# Side-chain requirements of a minibinder against SixA

The starting design is an 80-residue minibinder that sets four strands and two loops against its target, the phosphohistidine phosphatase SixA from Acidobacteriota. All structures and outcomes here are computed, and none has been checked by experiment.

Target sequence: MRAVRIHLLRHAEAEEASETGRDADRRLTDAGRKRTREMARALAALEPALSAVLVSPLVRSRQTAEPVAEACGFTGEVAETRALLPGADPEEVLEELARLGAESCLLVGHMPHLGRLLGRLLAGRRTTLEVPMKKAALALLETGRDPRTAAAELRLYLTPRALSKLR

Starting design: MYAVFYSDPEGKVPLPQLIVDEDGKILDEEPLLMKNAFEEFEKFLKEQGITLEEFVKNPEKYEDKINKSGKFSIKVNRIR

Structure prediction before any mutation:
């Protein structure tokens, strides 16, 4: 039975305001786009095939997810879900993953949600652990077929700083 | 490349991470939760008679000794 691979990616640096004035419309900065391309190349080297990509509906998350998915050769839908919004309950996205049955997934979202989700995956349902994920950082986890009940292992936490030192 | 996760063995999730390339170059020593976690780990290695230079060149070699120490727990993940 193969382990399920979950890649948690926090959106890259975004502008402090949007042209519309709405937070949801804040776009990545030039620096954020550069970091996104660097992470896309790194993930493509690490993950030969993604079977699902979920993203929050916020513009900065989609702008992070799409180049990464493309670099990995993913041809499916980069699917929006409100379960990846900053305030979402971590159990909601885990339920979505269980229903999808994906063996290798990319989830692009925000703090504090991603930090709570990572803590939940590592330490269980009753934890208060929140992992302080950096912007554009990637956490690679392996877990059982049902991410809601299986213990997850953190395999790698990759940051832009580490990427700047790779060739 | 190796991702080395280390922690106090007292039932804690091993979140502090050291990333090392195949030549022993430290790429990242970001503590996720513990202030001074890398400094404490380095001190522990010294107490075990292991220099940091020796450890980073081949972390897998020391995994069993460190885990048997009862003072730190590590997991060494080889990442291609």
């Amino acid at each position: 039975m193969r382990a399920v691979r979950i890649h948690l990616l926090r959106h890259a640096e975004a502008e402090e305001a949007s042209e519309t004035g709405r937070d949801a419309d804040r776009r990545l900065t030039d620096a954020g786009r550069k970091r996104t391309r660097e992470m896309a190349r790194a993930l493509a080297a690490l993950e030969p095939a993604l079977s699902a990509v979920l993203v929050s509906p916020l513009v900065r998350s989609r702008q992070t997810a799409e180049p990464v998915a493309e670099a990995c050769g993913f041809t499916g839908e980069v699917a929006e879900t409100r379960a990846l919004l900053p305030g979402a309950d971590p159990e909601e996205v885990l339920e979505e993953l269980a229903r999808l049955g994906a063996e290798s997934c990319l989830l692009v979202g925000h703090m504090p949600h991603l930090g709570r989700l990572l803590g939940r995956l590592l330490a269980g349902r009753r934890t208060t652990l929140e992992v302080p994920m950096k912007k554009a950082a990637l956490a690679l986890l392996e877990t059982g077929r049902d991410p809601r009940t299986a213990a997850a292992e953190l395999r790698l936490y990759l940051t832009p700083r580490a990427l700047s030192k790779l060739r | 490349m190796y991702a080395v996760f280390y922690s106090d063995p007292e039932g804690k999730v091993p979140l502090p991470q050291l990333i090392v390339d195949e030549d022993g170059k430290i790429l990242d020593e970001e503590p996720l939760l513990m202030k001074n976690a890398f400094e404490e780990f380095e001190k522990f290695l010294k107490e075990q008679g292991i220099t940091l230079e020796e450890f980073v060149k081949n972390p897998e070699k020391y995994e069993d000794k460190i885990n048997k120490s009862g003072k730190f727990s590590i997991k060494v993940n080889r990442i291609r």

The binder sits across a target strand running from E153 to L158. Binder F5 packs on L154, R155 and L156, while A3, I19 and I79 also meet L156. Binder Q17 and N77 hydrogen-bond to the backbone of this strand, at Y157 and R155 respectively. On one flank, binder L15, L32 and L33 cover a target loop containing L129 and V131. On the other, binder L27 and D28 rest on the helix bearing A162, K165 and L166. Salt bridges join binder E30 to target K134 and binder K75 to target E153.

Each variant is made from, and compared with, the best design so far, called the current lead. Mutations always refer to the binder.

## The binder's loops

The interaction made by the L33→V variant, altered in the loop after strand 3, is predicted to lose strength against the starting design. Leucine packs on target L129, whereas valine only grazes K134, and binder V13 takes up contact with L129. In this pose the shorter side chain seems unable to reach a hydrophobic partner. The mutation is not kept.

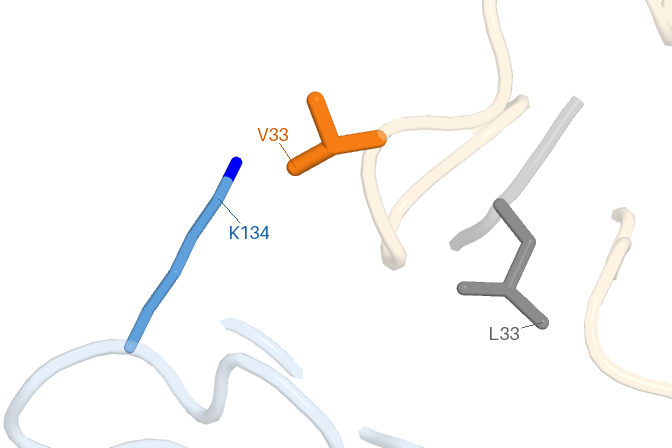
L33→V near target K134, with the old binder laid onto the new pose, the old side chain in gray, the new one in orange and target residues in blue. Throughout, dashed lines are the polar contacts of just the one model drawn; the discussion ignores those that don't recur across predictions.

With E10→D in place, in the loop after strand 1, predicted binding rises. The mutation keeps the negative charge and shortens the side chain by one carbon. Neither residue makes a lasting contact with the target, so contacts do not explain the gain, although an effect on the loop's shape is possible. This variant becomes the current lead.

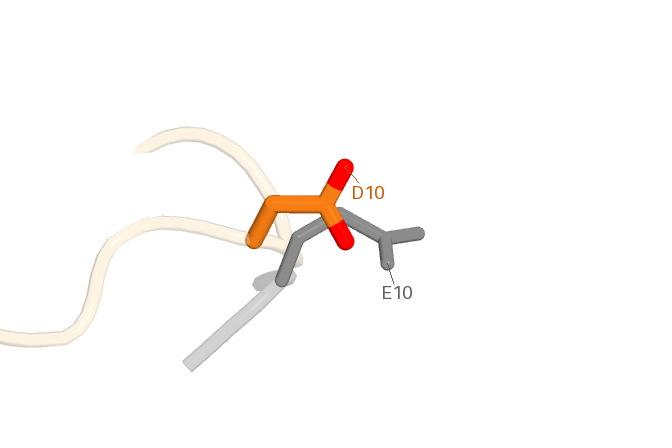
E10→D, with no target residue close enough to be drawn.

L33→V, now alongside D10, is likely to be detrimental to binding relative to the current lead. Here leucine packs on target L129 and P132, and valine holds on to neither. Binder L27 gains contact with target A162 and L166, while binder D28 leaves A162 and E30 leaves Y157. Again valine appears to give up hydrophobic contact without finding a replacement, and L33 stays.

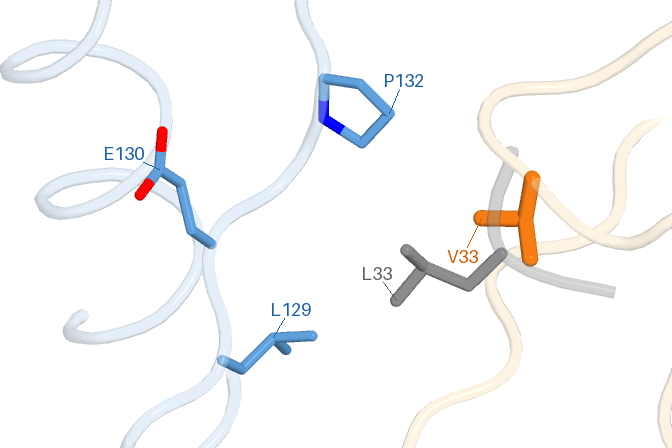
L33→V beside target L129, E130 and P132.

## The strands and the C-terminal end

F5→I/Q17→Y, in strands 1 and 2, is computed to give much weaker binding. In the current lead, F5 lies across target L154, R155 and L156, and Q17 both packs on Y157 and hydrogen-bonds to its backbone. The variant cannot be placed reliably on the target, so its contacts are unknown. Isoleucine lacks the broad ring of phenylalanine, and tyrosine is probably too bulky to reproduce the glutamine's bond. Either could be responsible, and both are discarded.

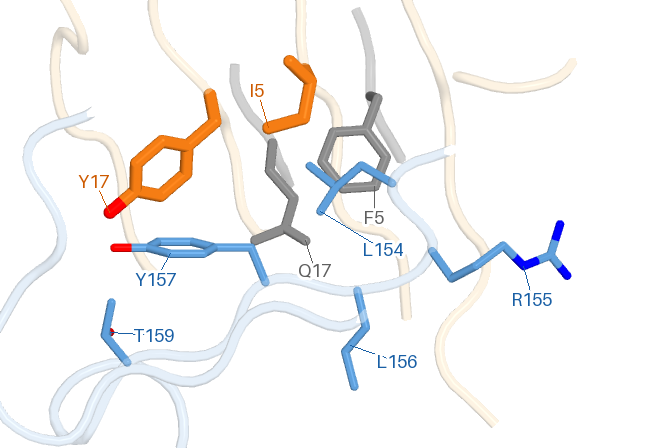
F5→I/Q17→Y with target L154, R155, L156, Y157 and T159.

The interaction made by the Q17→V/L27→Q variant, in strands 2 and 3, is predicted to lose a great deal of strength. Again no trustworthy binding pose emerges. The valine side chain cannot make the hydrogen bond that Q17 forms with the backbone of target Y157, and glutamine puts a polar group where L27 packs on target K165. Both severe losses involve replacing Q17, which suggests that it matters, although neither variant isolates it. The current lead is unchanged.

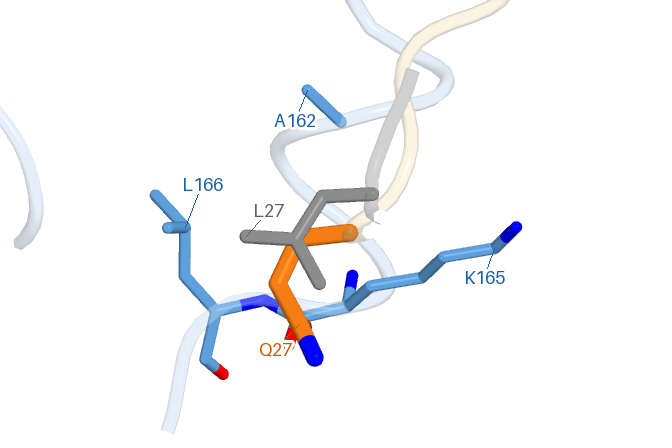
L27→Q near target A162, K165 and L166, with the variant laid onto the earlier design's pose.

With R80→K in place at the binder's C terminus, modelled binding falls. Arginine only brushes target A45, and lysine, which keeps the positive charge, brushes A45 and L46. Elsewhere, binder V13, L27 and L32 gain packing, while binder E30 loses target Y157 and L33 loses L129. The faint contacts at position 80 offer no clear reason for the decline. R80 is retained.

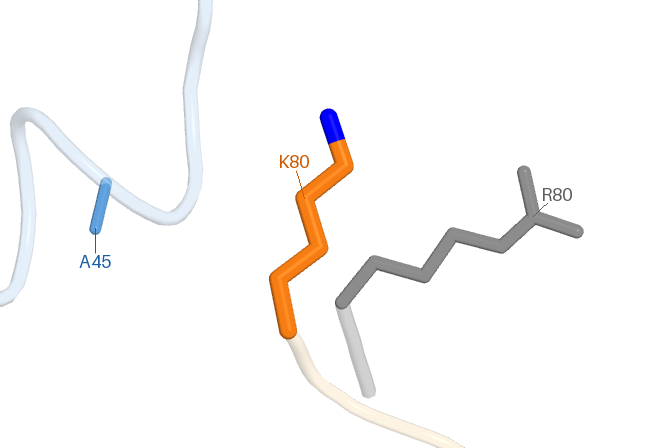
R80→K beside target A45.

L33→Y/I79→M is likely to be highly detrimental to binding. In the current lead, L33 packs on target L129 and P132, and I79, in strand 4, packs on L156. The variant has no dependable placement on the target. A tyrosine ring may crowd the target loop, or flexible methionine may fit L156 less well than branched isoleucine. The two effects cannot be separated, and neither mutation is carried forward.

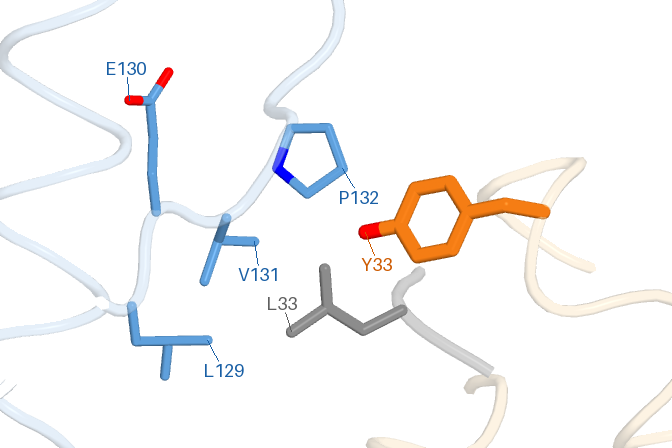
L33→Y near target L129, E130, V131 and P132, with the variant laid onto the earlier design's pose.

For I19→L/L27→M, in strands 2 and 3, the computation gives tighter binding. Where I19 packs on target L156, leucine makes only light contact with L156, L158 and A162. Where L27 packs on target K165, methionine packs on both K165 and L166 and adds a hydrogen bond to K165 through its own backbone. A long, flexible, nonpolar side chain plausibly suits this helix surface, but the gain belongs to the pair. Both mutations enter the current lead.

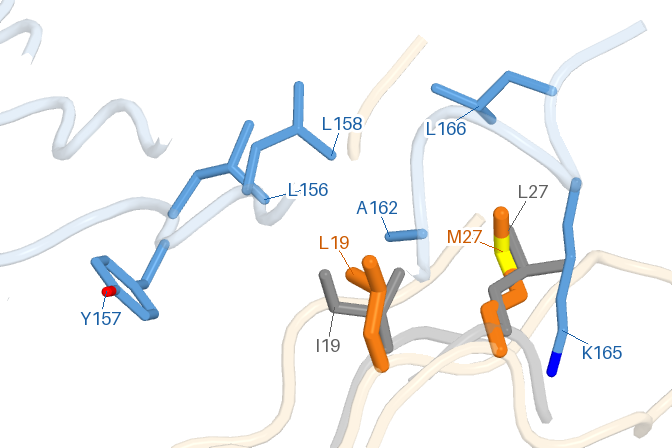
I19→L/L27→M with target L156, Y157, L158, A162, K165 and L166.

The interaction made by the R80→F variant is predicted to keep about the strength of the current lead. Arginine skims target A45 and L46, whereas phenylalanine packs on both. The ring suits these nonpolar residues chemically, yet the added contact brings no clear benefit, perhaps because a terminal residue is mobile. The current lead keeps R80.

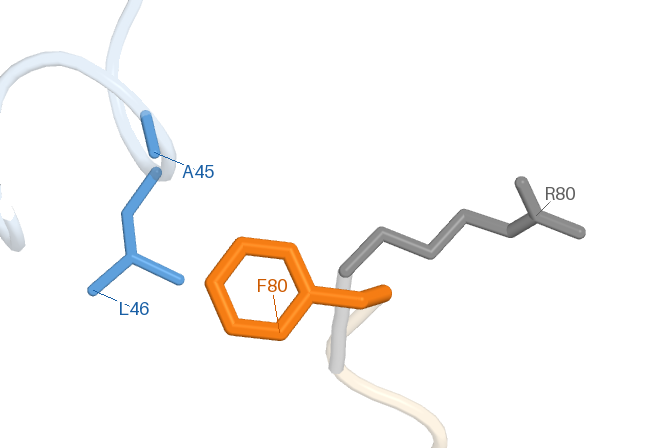
R80→F beside target A45 and L46.

## Strand 2 and the loop after strand 3

With P16→G in place in strand 2, predicted binding rises. Neither residue has a persistent target contact, but the surroundings shift. Binder K12 now packs on target A123, V13 on L129 and E30 on T159, while binder A3 loses L156 and L33 loses P132. Proline restricts the backbone and lacks an amide hydrogen, so glycine may let this strand and the adjoining loop settle differently. G16 is carried forward.

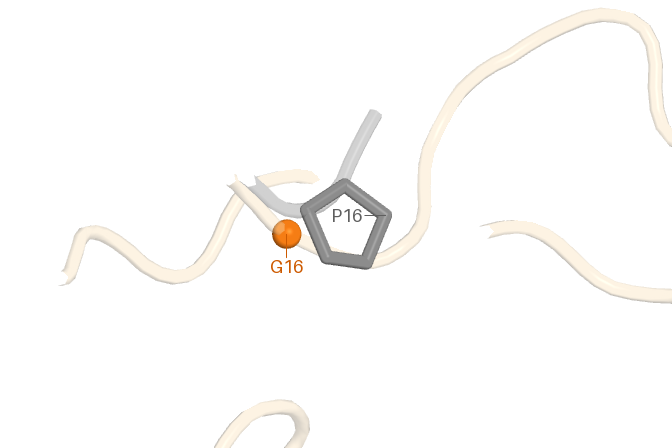
P16→G, with no target residue near enough to be shown.

L32→V/L33→Q is likely to be detrimental to binding relative to the current lead. L32 packs on target V131 and Y157, whereas valine only grazes these, along with P132 and L154. Glutamine at 33 still packs on target L129, as leucine does, but brings a polar amide to a hydrophobic surface. Binder P14 gains contact with target L154, and the hydrogen bond from binder D28 to target T159 disappears. Looser packing or the added polarity could explain the loss, and the pair is dropped.

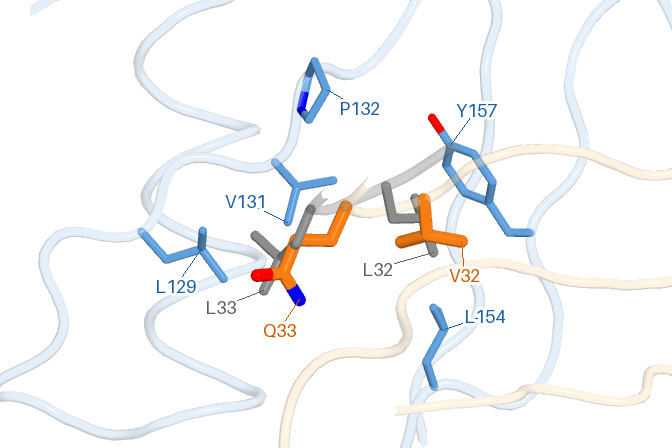
L32→V/L33→Q with target L129, V131, P132, L154 and Y157.

Weaker binding is computed for Q17→E. Glutamate preserves both the packing on target Y157 and the hydrogen bond to its backbone. Several neighboring contacts rearrange, with binder D28 losing its bond to target T159 and L32 losing V131. The contacts at 17 do not account for the result. One plausible reading is that shielding a charge from water costs more here than shielding a neutral amide. Q17 stays.

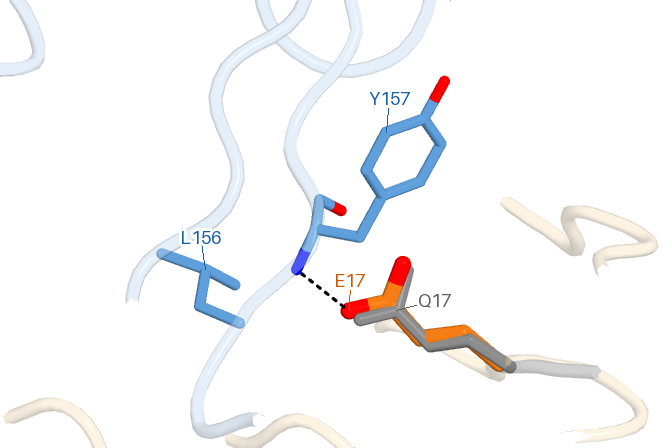
Q17→E beside target L156 and Y157.

The interaction made by the L32→V variant is predicted to keep roughly the strength of the current lead. Valine retains the packing on target Y157 but gives up V131. Binder M1 gains target L166 and P14 gains L154, while the bond from D28 to T159 is lost. Because this mutation is tolerated alone, the decline with L32→V/L33→Q points to the glutamine, by itself or in combination. The current lead keeps L32.

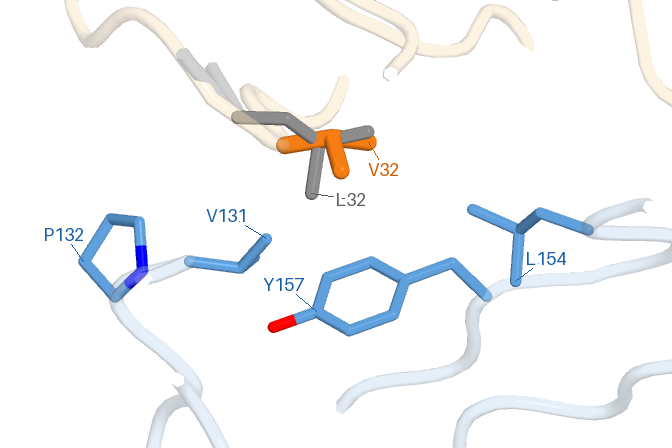
L32→V with target V131, P132, L154 and Y157.

With L33→V in place on the current lead, which now carries D10, G16, L19 and M27, predicted binding rises. Leucine packs on target L129, whereas valine packs on V131. Binder M1 gains target L166, F5 gains Y157, and P14 replaces V13 on L122, although the hydrogen bonds from binder M27 to K165 and D28 to T159 are lost. Unlike in the two earlier backgrounds, valine finds a hydrophobic partner, which may explain the reversal. Which intervening mutation permits this is unresolved. V33 joins the current lead.

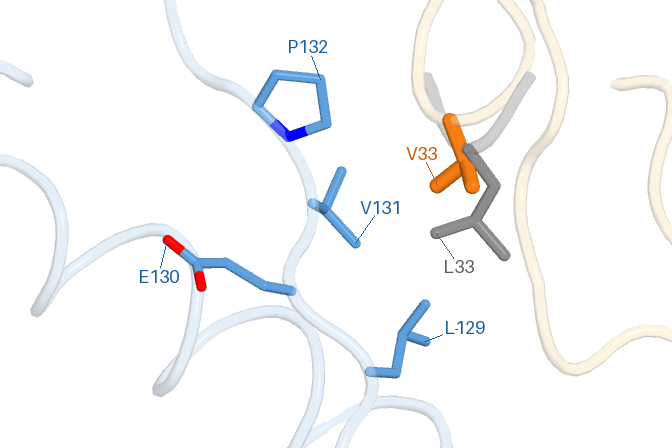
L33→V beside target L129, E130, V131 and P132.

## Charged residues on strands 3 and 4

D28→L/K75→N is likely to be about neutral for binding. D28 forms salt bridges with target R161 and K165 and packs on A162, whereas leucine simply packs on R161 and A162. Asparagine at 75 keeps the lysine's packing on target E153 but not its salt bridge. Binder E29 and E30 also lose their bonds to R161, and L32 loses V131. These ion pairs may contribute little net strength, or the leucine's packing may offset their loss. The variant is not adopted.

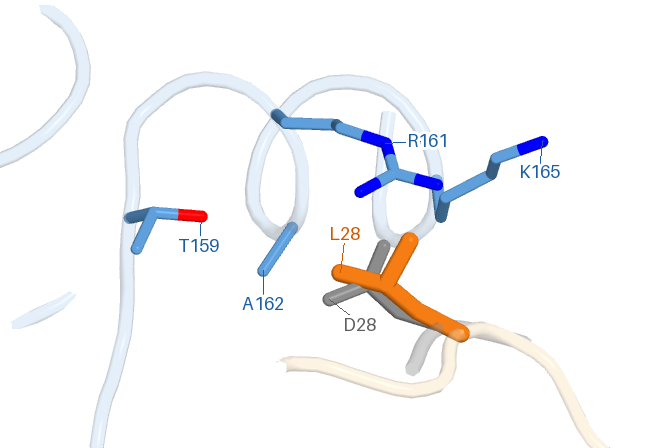
D28→L with target T159, R161, A162 and K165.

## What SixA wants from a binder

The best design overall carries E10→D/P16→G/I19→L/L27→M/L33→V. It has a confidently modelled interface and is predicted to bind far better than the starting design.

Final design: MYAVFYSDPDGKVPLGQLLVDEDGKIMDEEPLVMKNAFEEFEKFLKEQGITLEEFVKNPEKYEDKINKSGKFSIKVNRIR

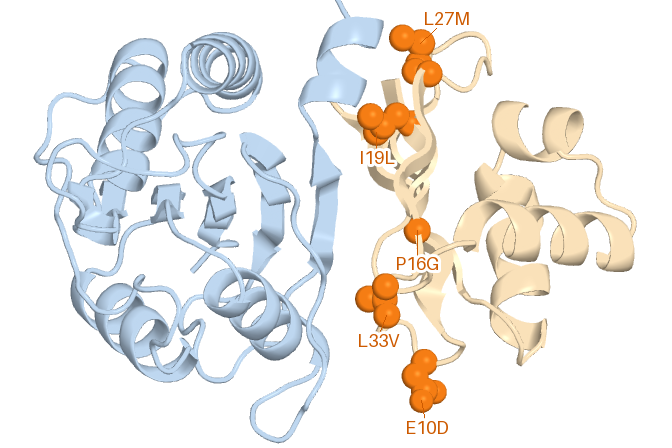
The whole final complex, with the target in pale blue, the binder in pale orange and side chains that differ from the start as orange spheres.

The predictions favor a binder that covers the target strand around L154 to Y157 with nonpolar side chains and meets its backbone with neutral amides. Binder F5 and I79 supply the packing, and Q17 and N77 supply the hydrogen bonds. The evidence is most direct for Q17, where even glutamate is unfavorable. F5 and I79 are changed only in paired mutations, and N77 is never varied.

On the flanks, the models favor aliphatic side chains. Methionine at 27, introduced together with leucine at 19, meets target L166. Leucine or valine serves at 32, against target Y157. At 33, valine is preferred to leucine only in the background where it reaches target V131. Aspartate at 10 and glycine at 16 are also favored despite having no steady target contact.

The predictions argue against charge at 17, against lysine at 80 and, less certainly because they occur in pairs, against tyrosine or valine at 17, glutamine at 27, and glutamine or tyrosine at 33. Extra packing at the C terminus brings no clear computed gain, and the salt bridges of D28 and K75 appear replaceable, at least by leucine and asparagine together.